# Varying an antibody Fv against a DUF1653 protein

The target is a DUF1653 domain-containing protein from Alphaproteobacteria: MGIEGRFLDRFHRLPNGYCLGRYQGRRWGVTKKAAKDERRFWLYAEELGGSDFVSLNLYRGSQGRFYLRPCEMAEAKVRRFVLGFHPEPHRIS

The starting Fv is: VH: QVQLVQSGAEVKKPGASVKVSCKAFGYTFTKHAIHWVRQAPGQGLEWVGWIAPSNGKTNYAQKFQGRVTMTRDTSISTAYMELSRLRSDDTAVYYCARISGETSALDIWGQGTMVTVSS VL: DIQMTQSPSSVSASVGDRVTIACRASESIEIFVNWYQQRPGKAPQLLIYAASFLESGVPSRFSGSGSGTDFTLTINSLQPEDFATYYCQQLLSDPWTFGGGTKLEIK

The predicted pose of the binder on its target:
């Protein structure tokens, strides 16, 4: 399974930790974790006020190739989420 | 501490049903799918399916489709697997196991439940 | 279904030995292999995920490698507690499947 450069760009632009944003007109909470080795990534997102969720792992192999693993859901679902999720800026004080 | 505790051993006749329970401790039950894996005596591991406790969604291996039902009760953090129309080759230890979202691996396993089907 | 073929089915080894266990998938599963250890009378325990990453708390004498169809688990400098049965498992597609196991025996 190859991974498009557009997917990787949007995935890596998400902040580590928790953020809020919108997907398909609804509010979502998203947590992204990255291991210190920058080879293991996890994303978990849940629909606020609903029951839908997205979960995936992303790995970087020793040759620099990335591998996407959806967690108990279709690959298309997790790809659509990452490509379509828009983080909402937080207030800067 | 994080653990899964399963119900006790069962002895059943062919044609009967069995329902095994799997109670979760020490973590948020609804955040992890529960997988079921069985092991016939002296044999390897065989995947049965999973349940997502948050919404009750299930996925069963084709071999068990129509005979297995996985449910859960989130109020007591417990998952269940029921296998019907038992036959002698269903004799096995049945394990429940939690999937880690961070690793996509079964990181916590129950102690196993021996189900013996004999005439 | 993706078949996972483990070899050898059993191996005898001494404490301090290096052991390599092989697992072959019937079609490419990229890096989506986990390895489990099962001691006699116990539930399996996770050792390695995504072909090569050690689970937390697993000793560094365990290592995994491979991608595509061919995978290995290596145990450097065997310890008495390592005598157990080892299973590989693919998680690319349903149904999830395990290798047949490799029993590691002392001697």

The site lies mostly on target strands, where aromatic W42, Y44, F53, Y59 and Y67 mix with R40, E46, N57 and R69. Loops add R39 and E72. Numbering is sequential along each chain.

All structures and binding changes here are computational predictions, not observations. Each mutant is built on and compared with the baseline, the best design so far.

## 1. Heavy-chain E102D

In CDR-H3, E102 forms a salt bridge with target K33, lies against W42 and makes a backbone hydrogen bond to N57. The mutant is inferior by the score and is dropped. No reliable pose emerges, so we can only suppose that aspartate lacks the reach.

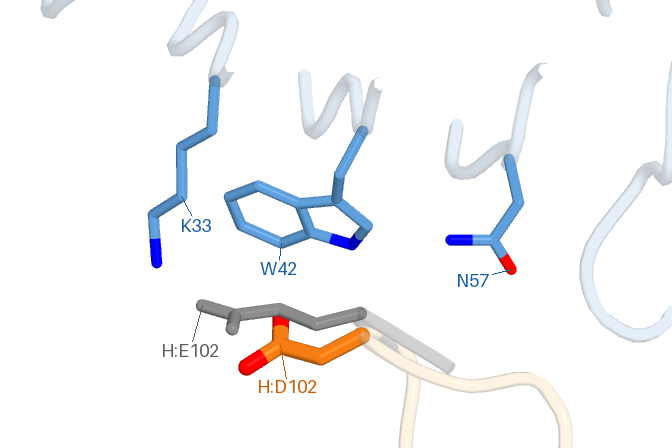
Heavy-chain E102D is shown with the old side chain gray, the new one orange, and target K33, W42 and N57 blue. In every panel, a dashed line is a polar contact in that particular model; some don't hold up in repeat predictions, and the text doesn't count them.

## 2. Light-chain F32P + L91D

F32 rests against target Y59, Y67 and R69, while L91 contacts R69 through side chain and backbone. By the score this pair is far inferior, and the baseline stays. The pose is uncertain, but proline may distort CDR-L1 besides removing a well-placed ring.

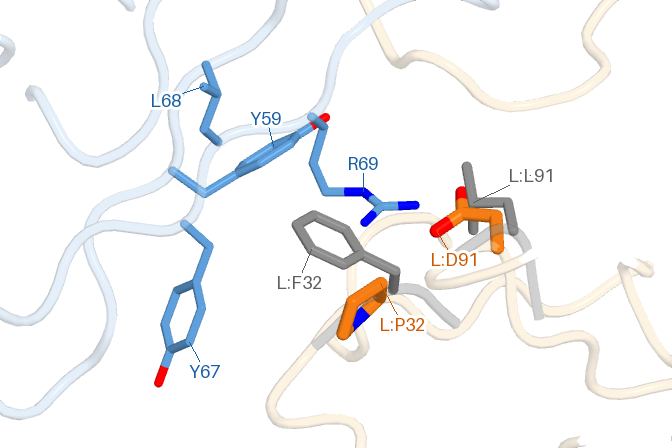
Light-chain F32P + L91D appear with target Y59, Y67 and R69.

## 3. Heavy-chain S104R + light-chain A50G

S104 hydrogen-bonds to target N57, and A50 sits against Y59. The result is inferior by the score and is discarded. It cannot be placed with confidence; arginine may crowd the site, or glycine may give up useful packing.

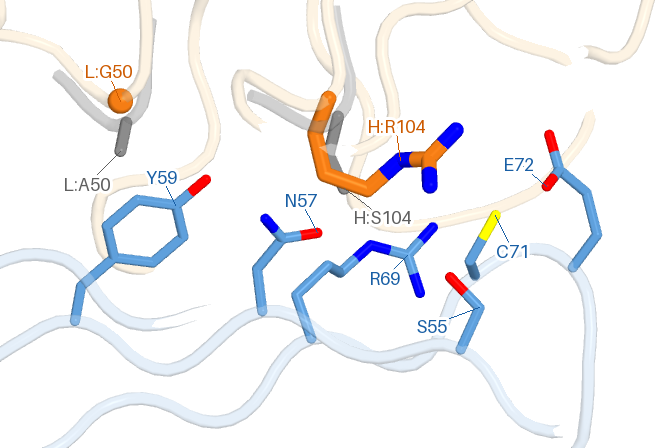
Heavy-chain S104R + light-chain A50G appear with target N57, Y59 and R69.

## 4. Heavy-chain S54K + G101I

S54, in CDR-H2, only grazes target F53, while G101, in CDR-H3, makes backbone hydrogen bonds to W42 and N57. This mutant is far superior by the score and becomes the baseline.

K54 bridges to target E46 and lies along S51 and F53. I101 keeps the N57 bond and covers W42 and Y44, although heavy-chain E102 loses its K33 salt bridge. Both larger side chains probably fill vacant space over aromatic surface, and the credit cannot be divided.

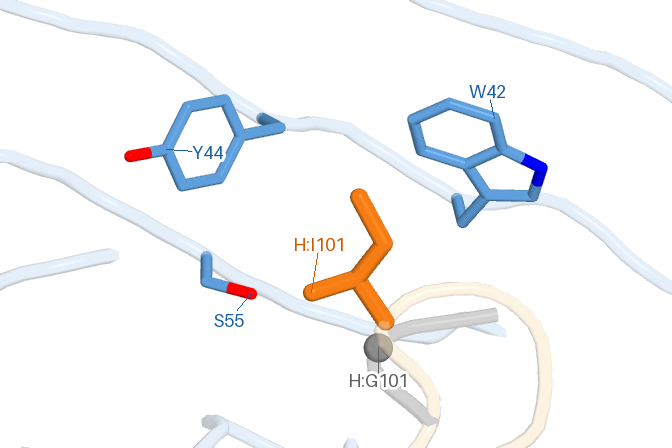
Heavy-chain G101I is drawn with target W42, Y44 and S55.

## 5. Heavy-chain I99V + light-chain S52E

I99 brushes target E72, and S52, in CDR-L2, scarcely reaches R39. Superior by the score, the pair is carried forward. V99 remains marginal, whereas E52 forms a salt bridge with R39. Charge pairing is a plausible reason, though neither substitution is tested alone.

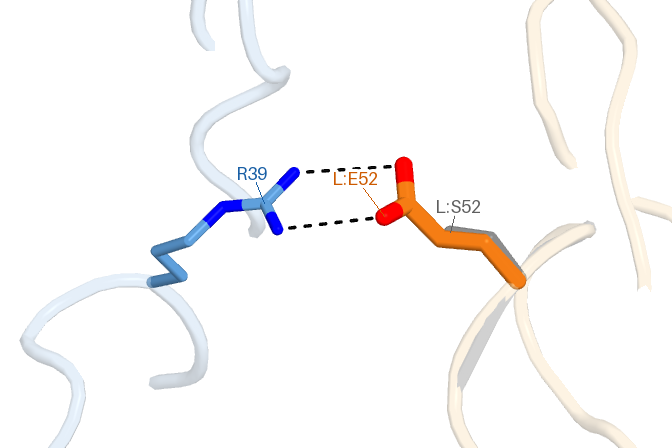
Light-chain S52E is drawn with target R39.

## 6. Heavy-chain K31A + light-chain Y49P

K31, in CDR-H1, leans on target Y44; framework Y49 hydrogen-bonds to R40 and contacts Y59. The mutant proves inferior by the score and is set aside. A31 still meets Y44, but P49 has no lasting contact, and heavy-chain I101 and light-chain E30 lose interactions too. The missing tyrosine seems the likelier cause.

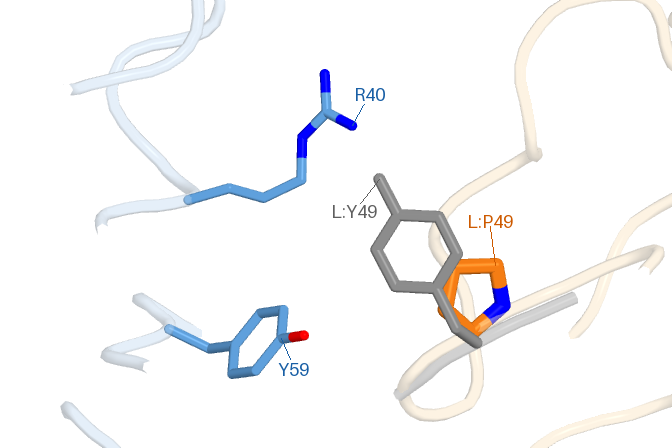
Light-chain Y49P appears with target R40 and Y59.

## 7. Heavy-chain K54Y + N55Y + light-chain F32M

K54 pairs with target E46, N55 touches F53, and F32 spans Y59, Y67 and R69. By the score the combination is inferior, so the baseline holds. Y55 gains hydrogen bonds to the target backbone at S51 and D52, but Y54 gives up E46 and M32 gives up Y59. These losses, with reduced packing nearby, probably outweigh the gain.

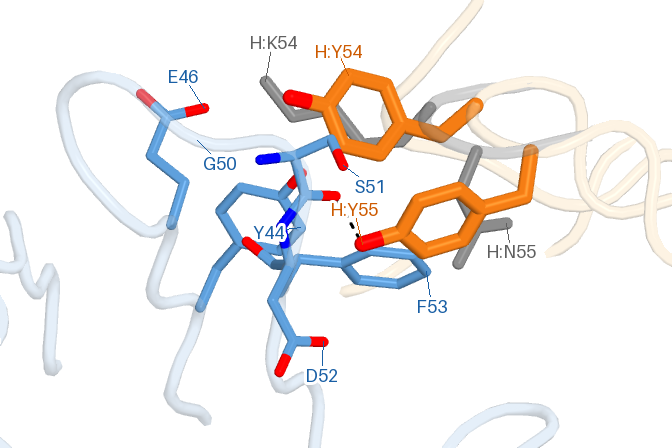
Heavy-chain K54Y + N55Y appear with target E46, S51, D52 and F53.

## 8. Heavy-chain K31R + light-chain L91Y

K31 contacts target Y44, and L91, in CDR-L3, contacts R69. The mutant scores about level and is not adopted. R31 adds a salt bridge to E46, perhaps redundant with that from heavy-chain K54. Y91 preserves both the packing and the backbone bond to R69.

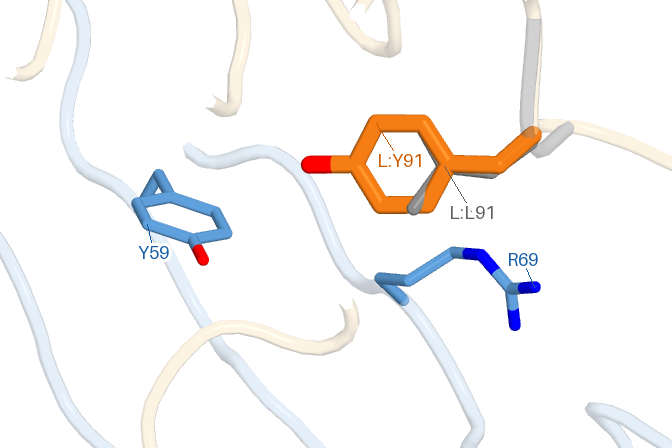
Light-chain L91Y is drawn with target Y59 and R69.

## 9. Heavy-chain T103S + light-chain L91F

T103 and L91 make backbone hydrogen bonds to target Y59 and R69, respectively. The score is essentially unchanged, and the baseline stays. Both bonds survive and F91 lies against R69, though heavy-chain I101 leaves Y44. Reliance on the backbone probably explains the tolerance.

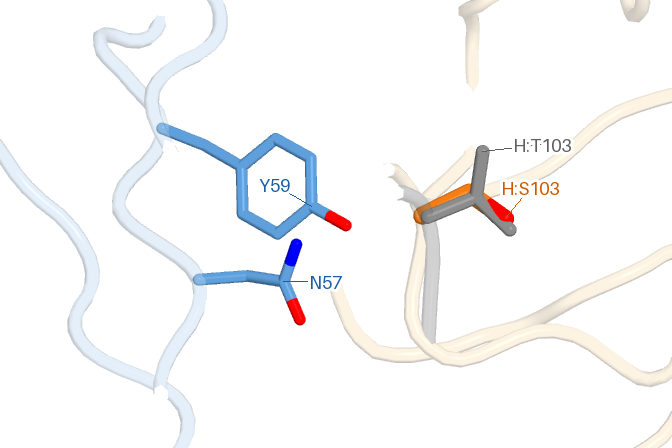
Heavy-chain T103S is drawn with target N57 and Y59.

## 10. Heavy-chain K31R + K54R

K31 meets target Y44, while K54 engages E46, S51 and F53. This pair is comparable by the score and is not kept. The arginines retain those contacts, and R54 adds hydrogen bonds to the backbone of E47 and G50. Lysine apparently already supplies the useful charge and reach.

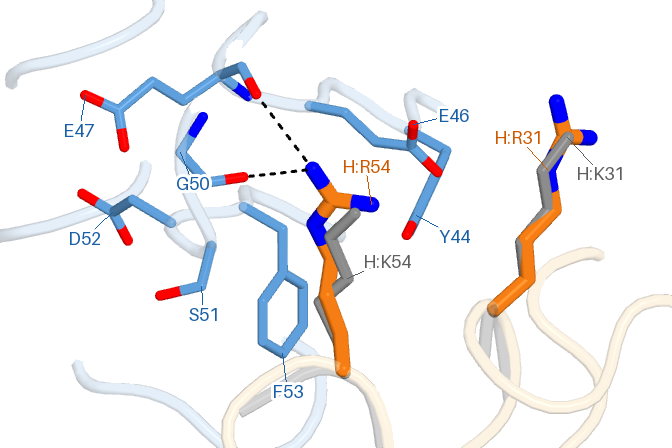
Heavy-chain K31R + K54R appear with target Y44, E46, E47 and G50.

## 11. Heavy-chain K31H + light-chain L91N

The old contacts are again target Y44 for K31 and R69 for L91. The score hardly moves, leaving the baseline in place. H31 stays on Y44, while N91 keeps only the backbone bond. Side-chain packing at 91 therefore looks dispensable, as does the bridge from light-chain E30 to target R65, which also lapses.

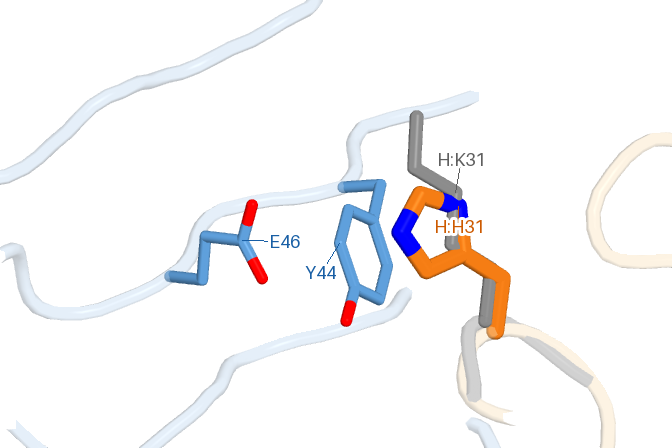
Heavy-chain K31H is drawn with target Y44 and E46.

## 12. Light-chain E30D + W96Y

E30 bridges to target R65 and touches Y67; W96 skims R69 and E72. The mutant roughly ties by the score and is left behind. D30 keeps only Y67, Y96 stays peripheral, and heavy-chain S104 gains contact with R69. The lost bridge is either minor or compensated.

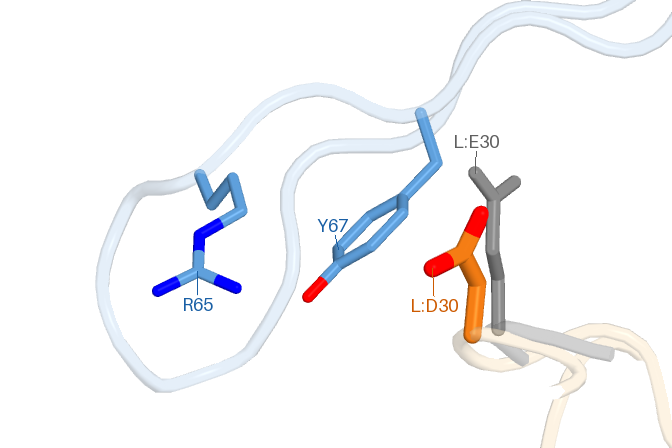
Light-chain E30D appears with target R65 and Y67.

## 13. Heavy-chain V99K + T103S + light-chain L91F

V99, in CDR-H3, hardly reaches target E72, while T103 and L91 bond to Y59 and R69 through their backbones. The trio is superior by the score and becomes the baseline.

K99 lies against C71 and forms a salt bridge with E72, which loses its hydrogen bond to heavy-chain H35. S103 and F91 keep the old contacts and were neutral together in mutant 9, so the gain most likely comes from lysine reaching the acid.

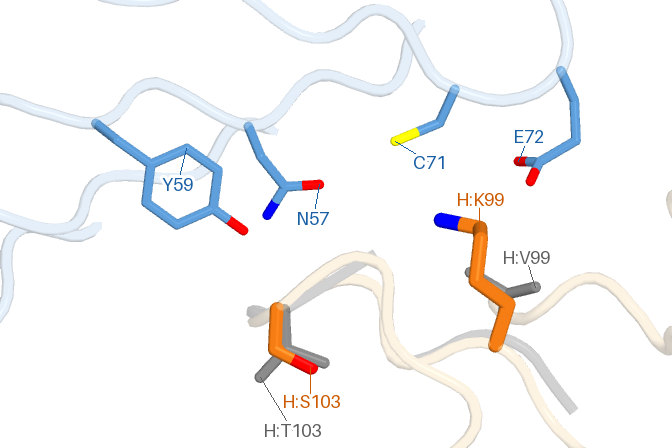
Heavy-chain V99K + T103S appear with target N57, Y59, C71 and E72.

## 14. Light-chain E30D + E52P

In this baseline E30 contacts only target Y67, and E52 pairs with R39. By the score little changes, and neither substitution is kept. D30 holds Y67, while P52 forfeits the salt bridge, which cautions against crediting that bridge for mutant 5.

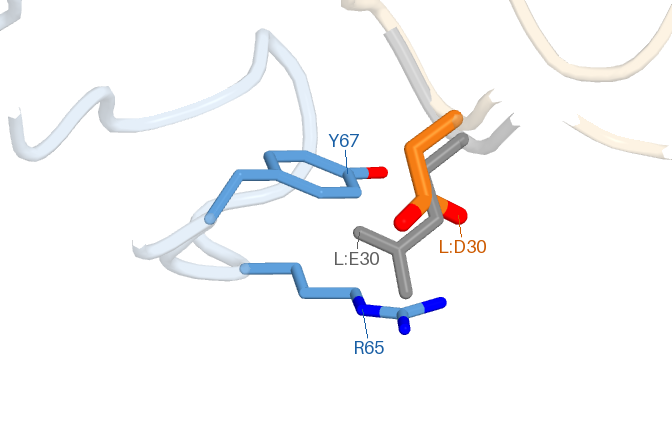
Light-chain E30D is drawn with target R65 and Y67.

## 15. Heavy-chain K54R + light-chain L92N

K54 bridges to target E46, and L92 grazes R69. The two designs score alike, so the baseline stands. R54 keeps the bridge and bonds to the backbone of E47, G50 and D52; the N92 backbone bonds to R69. These extra hydrogen bonds may merely replace bonds to water.

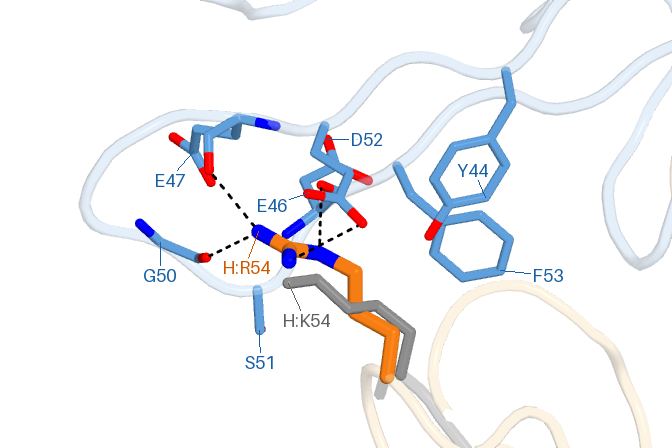
Heavy-chain K54R appears with target E46, E47, G50 and D52.

## 16. Heavy-chain N55G + light-chain Y49K + F91Q

N55 touches target F53, Y49 engages R40 and Y59, and F91 lies against R69. This mutant is inferior by the score and is rejected. G55 loses contact, Q91 retains just the backbone bond, and K49 puts a positive charge beside R40. Repulsion and lost packing plausibly outweigh new heavy-chain contacts elsewhere.

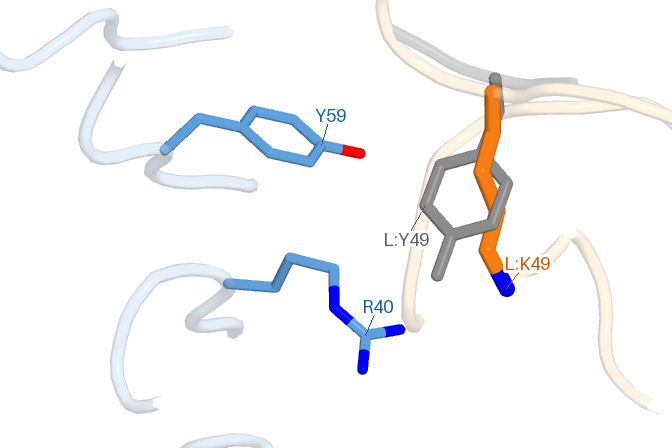
Light-chain Y49K is drawn with target R40 and Y59.

## 17. Heavy-chain I101G + light-chain I31N

I101 covers target W42 and Y44, and I31 covers Y59 and Y67. The pair comes out inferior by the score and is dropped. G101 keeps only its N57 bond, and N31 only Y67. Heavy-chain E102 regains K33 but loses N57. Uncovering aromatic surface at either position could explain the decline.

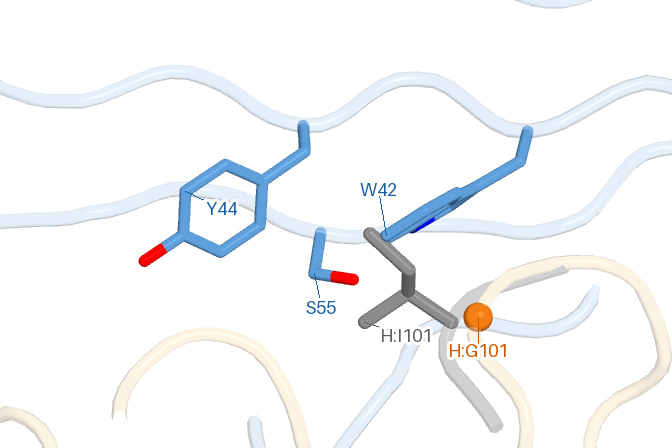
Heavy-chain I101G appears with target W42, Y44 and S55.

## What this target wants from a binder

The best design is mutant 13, far superior to the start by the score and with a confidently predicted interface. It carries heavy-chain S54K + I99K + G101I + T103S and light-chain S52E + L91F.

Its sequence is: VH: QVQLVQSGAEVKKPGASVKVSCKAFGYTFTKHAIHWVRQAPGQGLEWVGWIAPKNGKTNYAQKFQGRVTMTRDTSISTAYMELSRLRSDDTAVYYCARKSIESSALDIWGQGTMVTVSS VL: DIQMTQSPSSVSASVGDRVTIACRASESIEIFVNWYQQRPGKAPQLLIYAAEFLESGVPSRFSGSGSGTDFTLTINSLQPEDFATYYCQQFLSDPWTFGGGTKLEIK

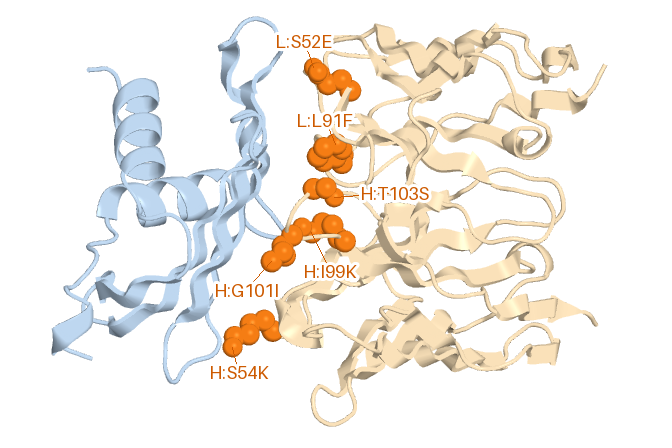
The final complex shows the target in pale blue, the binder in pale orange, and side chains changed from the start as orange spheres.

On the heavy chain, the predictions favor long positive side chains facing the target's acids: lysine or arginine at 54 for E46, and lysine at 99 for E72. They also favor a hydrophobic residue at 101 over W42 and Y44, with CDR-H3 hydrogen-bonded to N57 and Y59. On the light chain, the preferred designs keep nonpolar or aromatic I31, F32, Y49 and A50 around target Y59, although this evidence comes from combined substitutions.

Heavy-chain 31 and light-chain 91 accept several side chains, and extra hydrogen bonds need not improve predicted binding. The predictions argue against shortening heavy-chain E102 and, less directly, against bulk at heavy-chain 104, proline at light-chain 32 or 49, and positive charge beside target R40.